The target is a bacterial DUF1801 domain-containing protein.

Target sequence: MKKTILMDKYPVFNLTIDKSECKYTTMQAIIEDLCAKIEAHPIAKFIAIFDHYAHTKNINGEIAPEILDAKNIVFCFGAAIPNSKILAVRPRSIGLCETKDQFVIDFLEAPKEELHALMETWAKSLVNACIKE

Starting nanobody, numbered sequentially along the chain: QVQLQESGGGLVQAGSSLRLACAATGSIDSVLPMGWYRQAPGKQRGMVAIIYIVGITQYADSVKGRFTISRDNAKNTVYLQMNSLKPEDTATYYCHAKAFYRSGNITTLIDYWGQGTQVTVSS

A model of the two together, with the target as the first chain:
């Protein structure tokens, strides 16, 4: 995945998948795949999908014209609330966006390397293995 | 509302096979995992097998190699093939599903349970 620094502060990991190279053809199928992987993991827990596209439309917000759909897959790794500051970094979100020819995945770097690597593994698993090694 | 209909339970001798089926019907957007849990008298309900819409499977250690879960996504139906049955497998088997539930701009997972089907394995 490609790392960028959003607004000079936020380490964002991106994967852009051409629809022809994706295992799935729809946003719904990708959501189902990622939610299943979260739910199958022993310490991850799915919370909700936020329809960010519909939300932005409902508040008369502007959406970049290339964006056809946008969802947040909200989930958590942690089992405890050890202090109030943890609420600033949990829950996690996987951003999923559709354009004409692509599916786009974005998320913030996770604090623990092993959990971050797991999120990258989930995202990369959406690429068709027959097309890419 | 999702409804789960179980079938295929019964009384069999040790070493025999049974096949359980569970169909999900009703008002559903998508059924994400489906699976089987079992409860013997005096014991807690425990996971037996889970299958996700993408084919990921999970099994309790006590049934690995003997039980196989499969899914027909077009029918929202899950099957449990139970081979080499043991008296210890005697329990009520419950179908379980999690389905997406949309409310406004938020979608969550809701748990659904079947009524249960009895499996009895005699020596």
């Amino acid at each position: 995945m490609k790392k960028t620094i959003l607004m000079d502060k936020y380490p964002v990991f991106n994967l852009t998948i051409d629809k022809s190279e994706c295992k799935y053809t729809t946003m719904q199928a990708i959501i189902e795949d990622l939610c299943a992987k979260i739910e199958a993991h022993p310490i991850a827990k799915f919370i909700a999908i936020f329809d960010h596209y519909a939300h932005t439309k409902n508040i008369n917000g502007e959406i970049a014209p290339e964006i056809l759909d946008a969802k947040n897959i909200v989930f958590c790794f942690g089992a405890a609330i050890p202090n109030s500051k943890i609420l600033a970094v949990r829950p996690r979100s996987i951003g999923l966006c559709e354009t004409k020819d692509q599916f786009v995945i974005d998320f913030l770097e996770a604090p623990k390397e092993e959990l971050h690597a797991l999120m990258e593994t989930w995202a990369k698993s959406l690429v068709n293995a027959c097309i890419k090694e | 509302q999702v409804q789960l209909q179980e079938s295929g339970g019964g009384l069999v001798q040790a070493g025999s096979s049974l096949r359980l089926a569970c169909a999900a019907t009703g008002s559903i957007d998508s059924v994400l995992p489906m699976g089987w849990y079992r409860q013997a008298p005096g014991k807690q309900r425990g996971m037996v097998a889970i299958i996700y819409i993408v084919g990921i499977t999970q099994y309790a250690d006590s049934v690995k190699g003997r039980f196989t879960i499969s899914r027909d996504n077009a029918k929202n139906t899950v099957y449990l093939q139970m081979n080499s049955l043991k008296p210890e497998d005697t329990a009520t088997y419950y179908c379980h599903a999690k389905a997406f539930y949309r409310s406004g701009n938020i979608t969550t997972l809701i748990d659904y349970w079947g009524q249960g089907t009895q499996v009895t394995v005699s020596s």

All structures and outcomes here are computed, and none is measured in an experiment.

The first mutant carries L109V in the binder's CDR3, where Leu109 rests against the target's Glu39 and Phe46. The predicted verdict is that it destabilizes binding. Valine keeps Phe46 but seems too short to reach Glu39, and the binder's Ile106 also loses the target's Phe50. The starting sequence remains the working design.

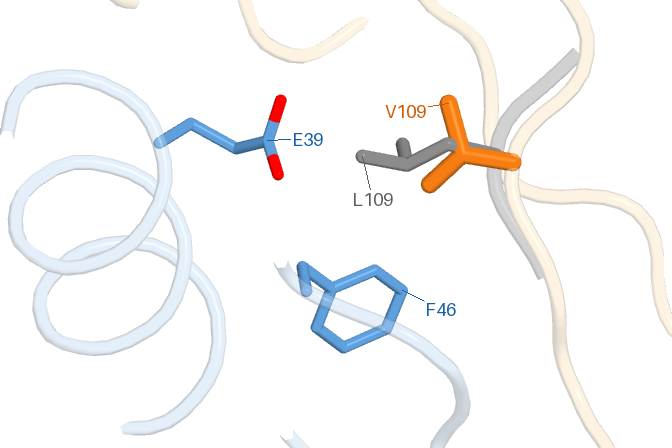
L109V beside the target's Glu39 and Phe46, with the old side chain in gray, the new one in orange and target residues in blue. Dashes in these pictures mark polar contacts in a single prediction; the text counts only contacts that most of the models share.

Y52G removes a CDR2 ring that lies across Ala36, Glu39 and Ala40 of a target helix and hydrogen-bonds to the Glu39 backbone. In the model, this severely impairs binding. No reliable pose emerges, probably because glycine leaves the helix surface uncovered, and Tyr52 stays.

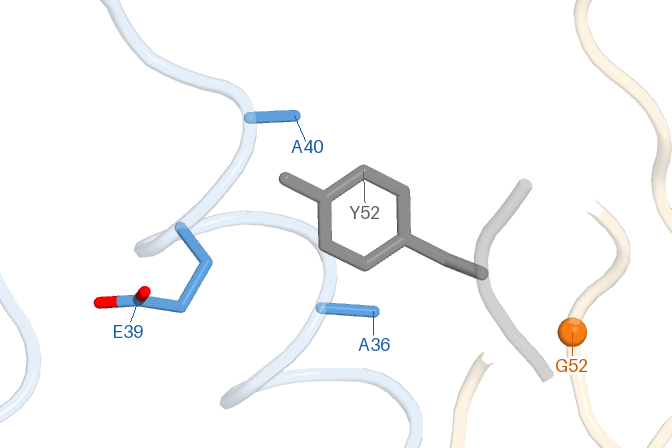
Y52G with the target's Ala36, Glu39 and Ala40.

F100R and T107F come together in CDR3. Phe100 sits against the target's Cys35, Phe46 and Ile49, while Thr107 touches Ile49 and pairs with it backbone to backbone. With both mutations, the binder is predicted to bind far worse, and neither is kept. The complex cannot be placed with confidence. A charge in a hydrophobic patch is a plausible cause, though the bulky new ring could also contribute.

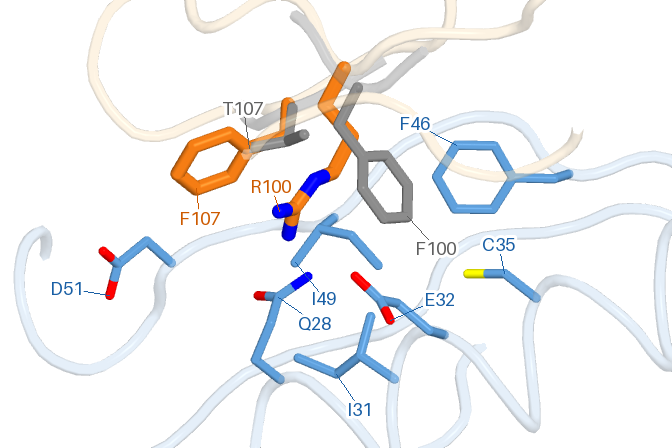
F100R and T107F amid target residues including Cys35, Phe46 and Ile49.

The next mutant combines Y52L, at the tyrosine covering the target helix, with T107I, at the threonine paired with the target's Ile49. Its predicted engagement with the target fades, so it is set aside. Ile107 preserves threonine's contacts, but Leu52 reaches only Ala36, and the binder's Gln58 loses its hydrogen bond to the target's Ala40 backbone. That points toward position 52, without isolating it.

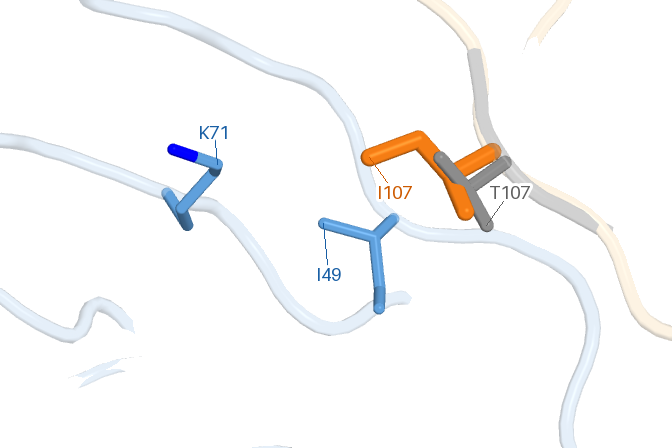
T107I with the target's Ile49 and Lys71.

S103R alters a CDR3 serine that has no lasting contact with the target. Predicted affinity stays about level with the working design. Arginine finds no steady partner either, which suggests that this position lies outside the interface. Ser103 is retained.

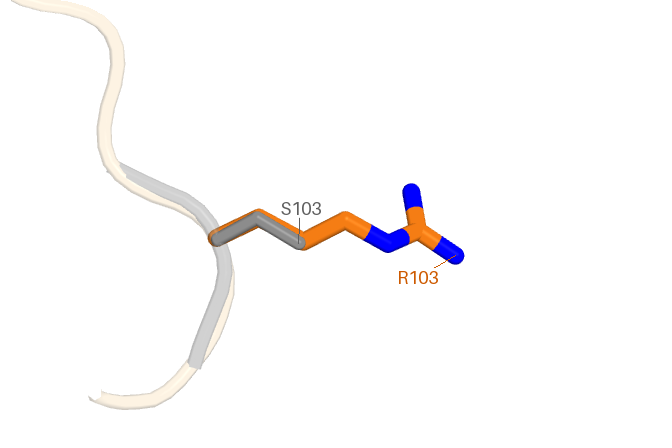
S103R, with no target residue close enough to draw.

Y52F takes the hydroxyl off the binder's Tyr52, and N105S shortens a CDR3 asparagine that touches the target's Ala54 and shares a backbone hydrogen bond with Asp51. For modeled binding, the pair is detrimental, and it is dropped. Phe52 covers the same helix residues but cannot hydrogen-bond to the Glu39 backbone. Ser105 keeps the Asp51 bond and trades Ala54 for Phe50. The missing hydroxyl may matter, although either mutation could be responsible.

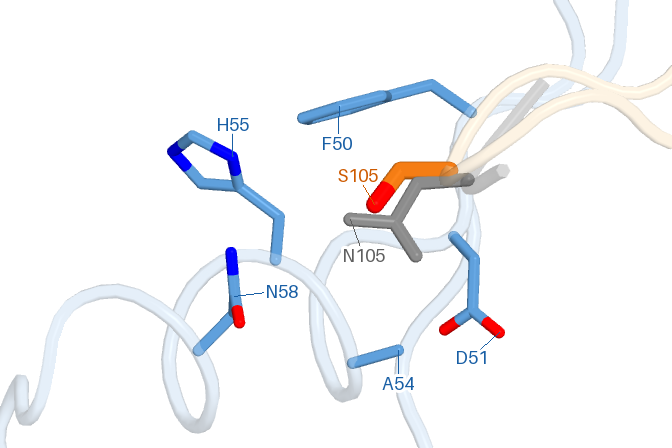
N105S near the target's Phe50, Asp51 and Ala54.

V31I changes a CDR1 valine with no steady target contact, and N105Y replaces the asparagine beside the target's Asp51 and Ala54. The computed verdict is that they stabilize binding, and both enter the working design. Tyr105 keeps the backbone bond, spreads over Phe50, Ala54, His55 and Asn58, and hydrogen-bonds to Asn58. The binder's Ile31 still has no steady contact, though its neighbor Ser30 gains a hydrogen bond to the target's Gln28. The broad tyrosine ring is the likelier contributor, but it is not tested alone.

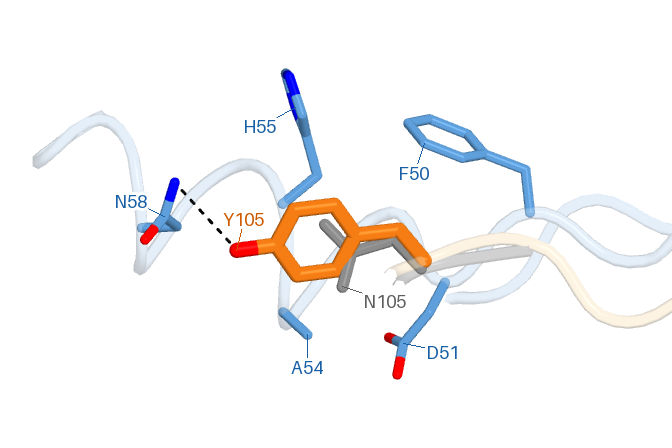
N105Y with the target's Phe50, Asp51, Ala54, His55 and Asn58.

F100L and L109I reshape two hydrophobic CDR3 residues. Phe100 currently meets the target's Ile31, Cys35, Phe46 and Ile49, and Leu109 meets Glu39 and Phe46. The modeled effect is a large loss of binding, so neither is adopted. Leu100 only grazes Gln28 and Ile49, Ile109 misses Glu39 as valine did, and CDR1 and CDR2 loosen on the helix. Hydrophobicity alone seems insufficient without the appropriate shape.

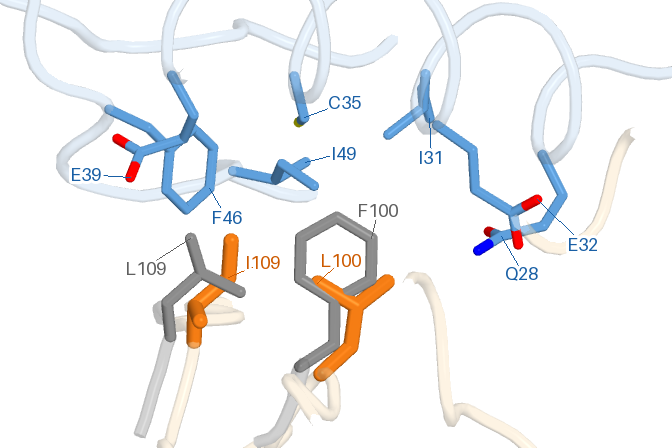
F100L and L109I among target residues including Cys35, Glu39, Phe46 and Ile49.

P33V replaces a CDR1 proline that makes no steady contact with the target. The binder is predicted to end up binding better, and Val33 joins the working design. Valine makes no lasting contact itself, but the binder's adjacent Leu32 picks up the target's Ala36 and Glu39, and Arg102 settles against the target's Asp51. Some contacts are lost, including those of the binder's Ser30 with Gln28 and Ile56 with Ala40. Removing proline's backbone constraint may let the loop seat Leu32 more snugly.

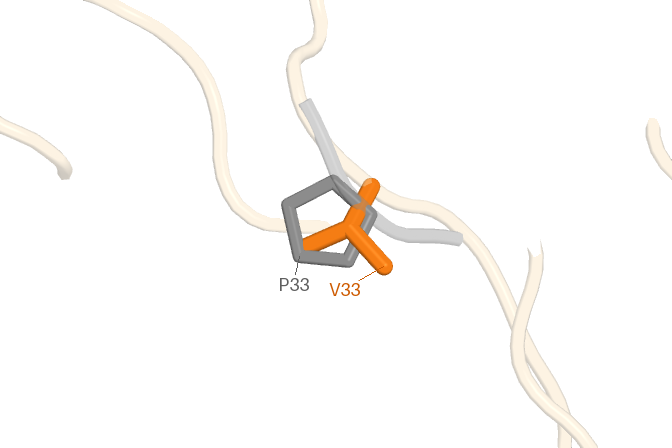
P33V, with no target residue near enough to appear.

I56P affects a CDR2 isoleucine that only brushes the target's Ala36, Lys37 and Ala40. Engagement with the target is expected to weaken, and Ile56 stays. Proline has no steady contact, and both Tyr52 and Leu32 of the binder lose the target's Glu39. A rigid residue here probably distorts the loop that positions the tyrosine.

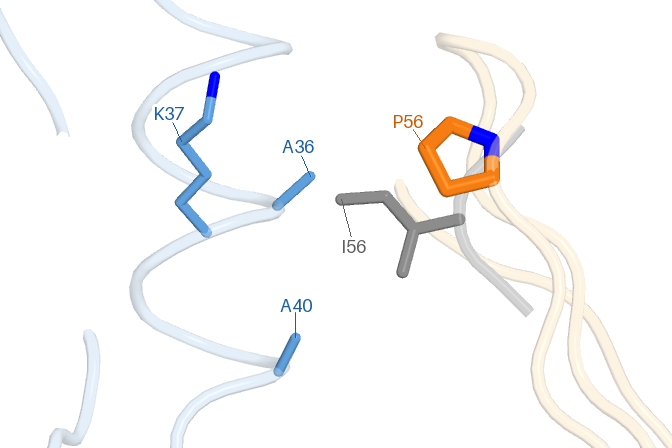
I56P near the target's Ala36, Lys37 and Ala40.

Y52K returns to the CDR2 tyrosine, which by now hydrogen-bonds to the backbones of both Glu39 and Ala40 on the target. Predicted affinity falls far below that of the working design, which stays as it is. Lysine holds no steady contact, even with acidic Glu39 nearby, and the binder's Leu32, Val54 and Gln58 lose contacts too. A flexible, charged chain apparently cannot replace a flat ring and its hydroxyl.

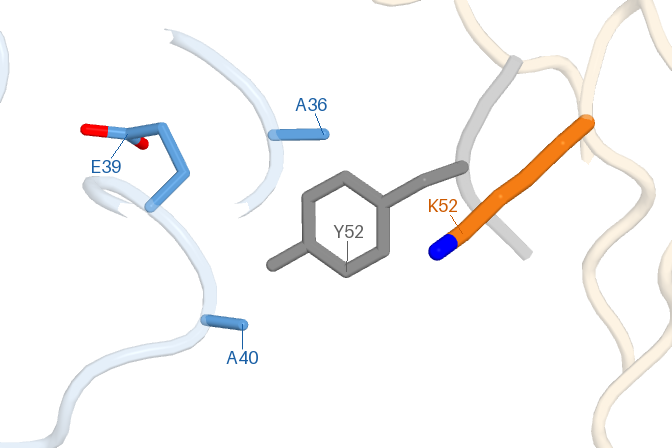
Y52K with the target's Ala36, Glu39 and Ala40.

Y105K and T107K put lysines into CDR3, where Tyr105 covers the target's Phe50, Ala54, His55 and Asn58, and Thr107 lies along Ile49. Together they are detrimental to predicted binding and are not carried forward. Both backbone hydrogen bonds survive, as they need no particular side chain. Lys105, however, gives up Ala54 and the hydrogen bond to Asn58, which may explain the decline, although Lys107 could share the blame.

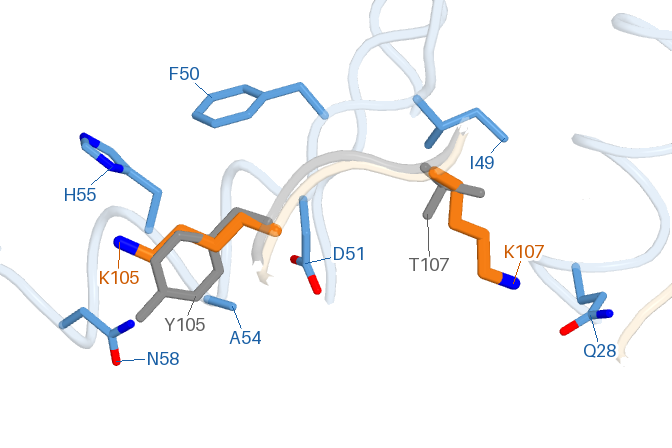
Y105K and T107K with target residues including Ile49, Phe50, Asp51 and Asn58.

L32E introduces an acid where the binder's Leu32 touches the target's Glu32, Cys35, Ala36 and Glu39, while Y105F removes the hydroxyl that bonds to the target's Asn58. The model judges the pair destabilizing for binding, and both are discarded. The new glutamate hydrogen-bonds to the Ala36 backbone but loses Glu39, and the target's acids may repel it. Phe105 keeps the ring contacts without the Asn58 bond. The two effects cannot be separated.

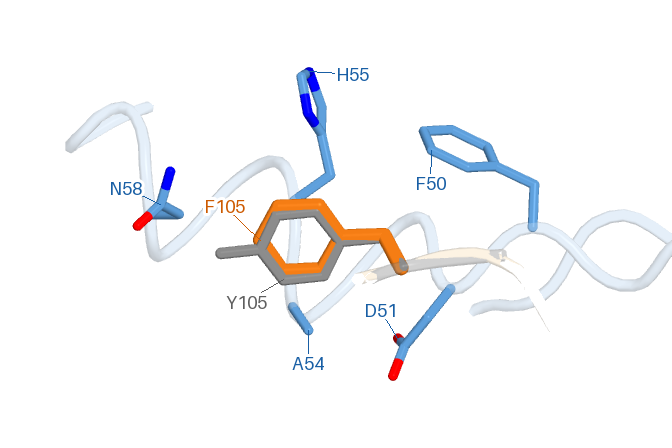
Y105F with the target's Phe50, Asp51, Ala54, His55 and Asn58.

L32S shrinks that same helix-facing leucine, and I53H replaces a CDR2 isoleucine that leans on the target's Glu32. In the model, binding is greatly impaired, and the working design is unchanged. His53 still touches Glu32, but Ser32 has no steady contact, and the binder's Tyr52 loses its hold on the target's Glu39. Losing leucine's nonpolar bulk is the likelier cause, though histidine is not cleared.

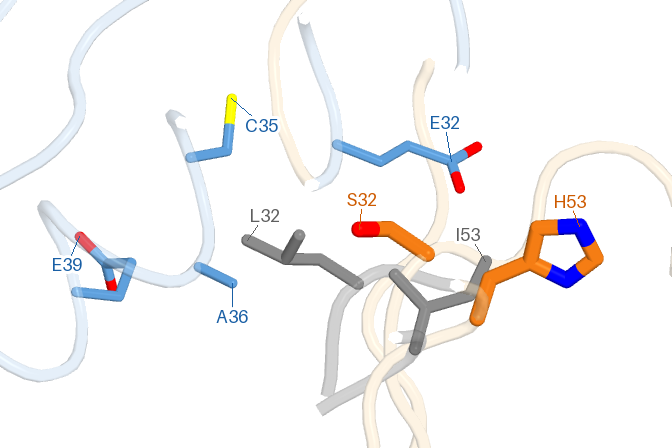
L32S and I53H with the target's Glu32, Cys35, Ala36 and Glu39.

F100Y adds a hydroxyl to the CDR3 ring nestled against the target's Cys35, Phe46 and Ile49. This binder is predicted to bind far worse, so Phe100 remains. Of those contacts, tyrosine keeps only Ile49. The site probably has neither room nor a partner for the hydroxyl, which would force the ring out of place.

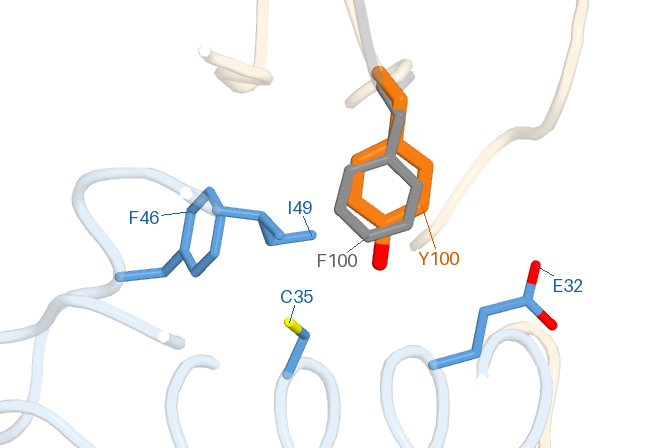
F100Y with the target's Glu32, Cys35, Phe46 and Ile49.

T108V swaps a hydroxyl for a methyl on a CDR3 residue that skims the target's Phe46, Ile47 and Ala48. Modeled engagement remains about steady, and Thr108 is kept. Valine touches the same residues just as lightly, so polarity seems to matter little here.

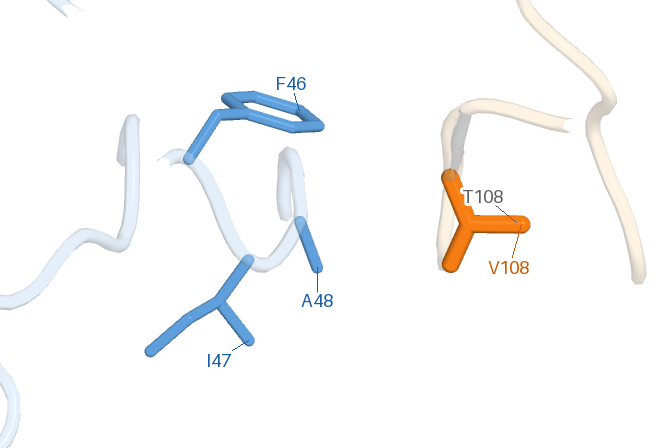
T108V alongside the target's Phe46, Ile47 and Ala48.

The best design overall carries V31I, P33V and N105Y. It has a confidently modeled interface and is predicted to bind far better than the starting nanobody.

Final sequence: QVQLQESGGGLVQAGSSLRLACAATGSIDSILVMGWYRQAPGKQRGMVAIIYIVGITQYADSVKGRFTISRDNAKNTVYLQMNSLKPEDTATYYCHAKAFYRSGYITTLIDYWGQGTQVTVSS

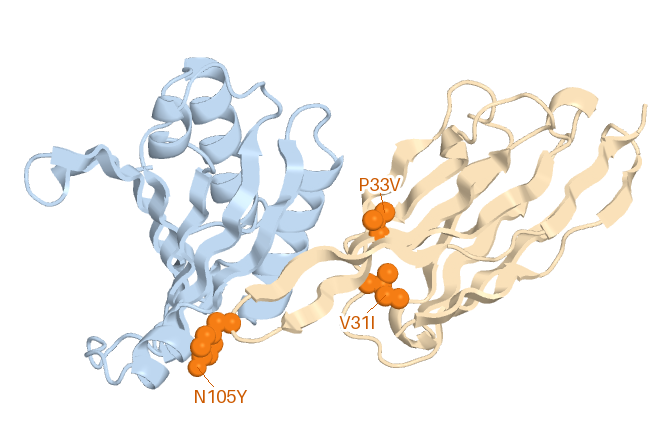
The final complex, with the target in pale blue, the binder in pale orange and the side chains that differ from the start as orange spheres.

The predictions favor a binder that grips both the target helix running through Glu32 to Ala40 and the strand from Phe46 to Asp51. On the helix, they favor leucine at binder position 32 and tyrosine at 52, whose ring covers the surface while its hydroxyl reaches the backbone. Between helix and strand, they favor phenylalanine at 100 and leucine at 109. Binder residues 105 and 107 pair with the strand through their backbones, and tyrosine at 105 extends the contact to the target's Ala54, His55 and Asn58. Throughout the series, the favored designs keep the binder's Lys98 and Arg102, which form salt bridges with the target's Glu39 and Asp51 in the final model.

The models also prefer valine to proline at binder position 33, and tolerate the substitutions tried at 103 and 108. They argue against proline at 56, a hydroxyl on the ring at 100, beta-branched residues at 109, and small or charged replacements for the leucine at 32 and the aromatic rings, though several of these were tried only in pairs.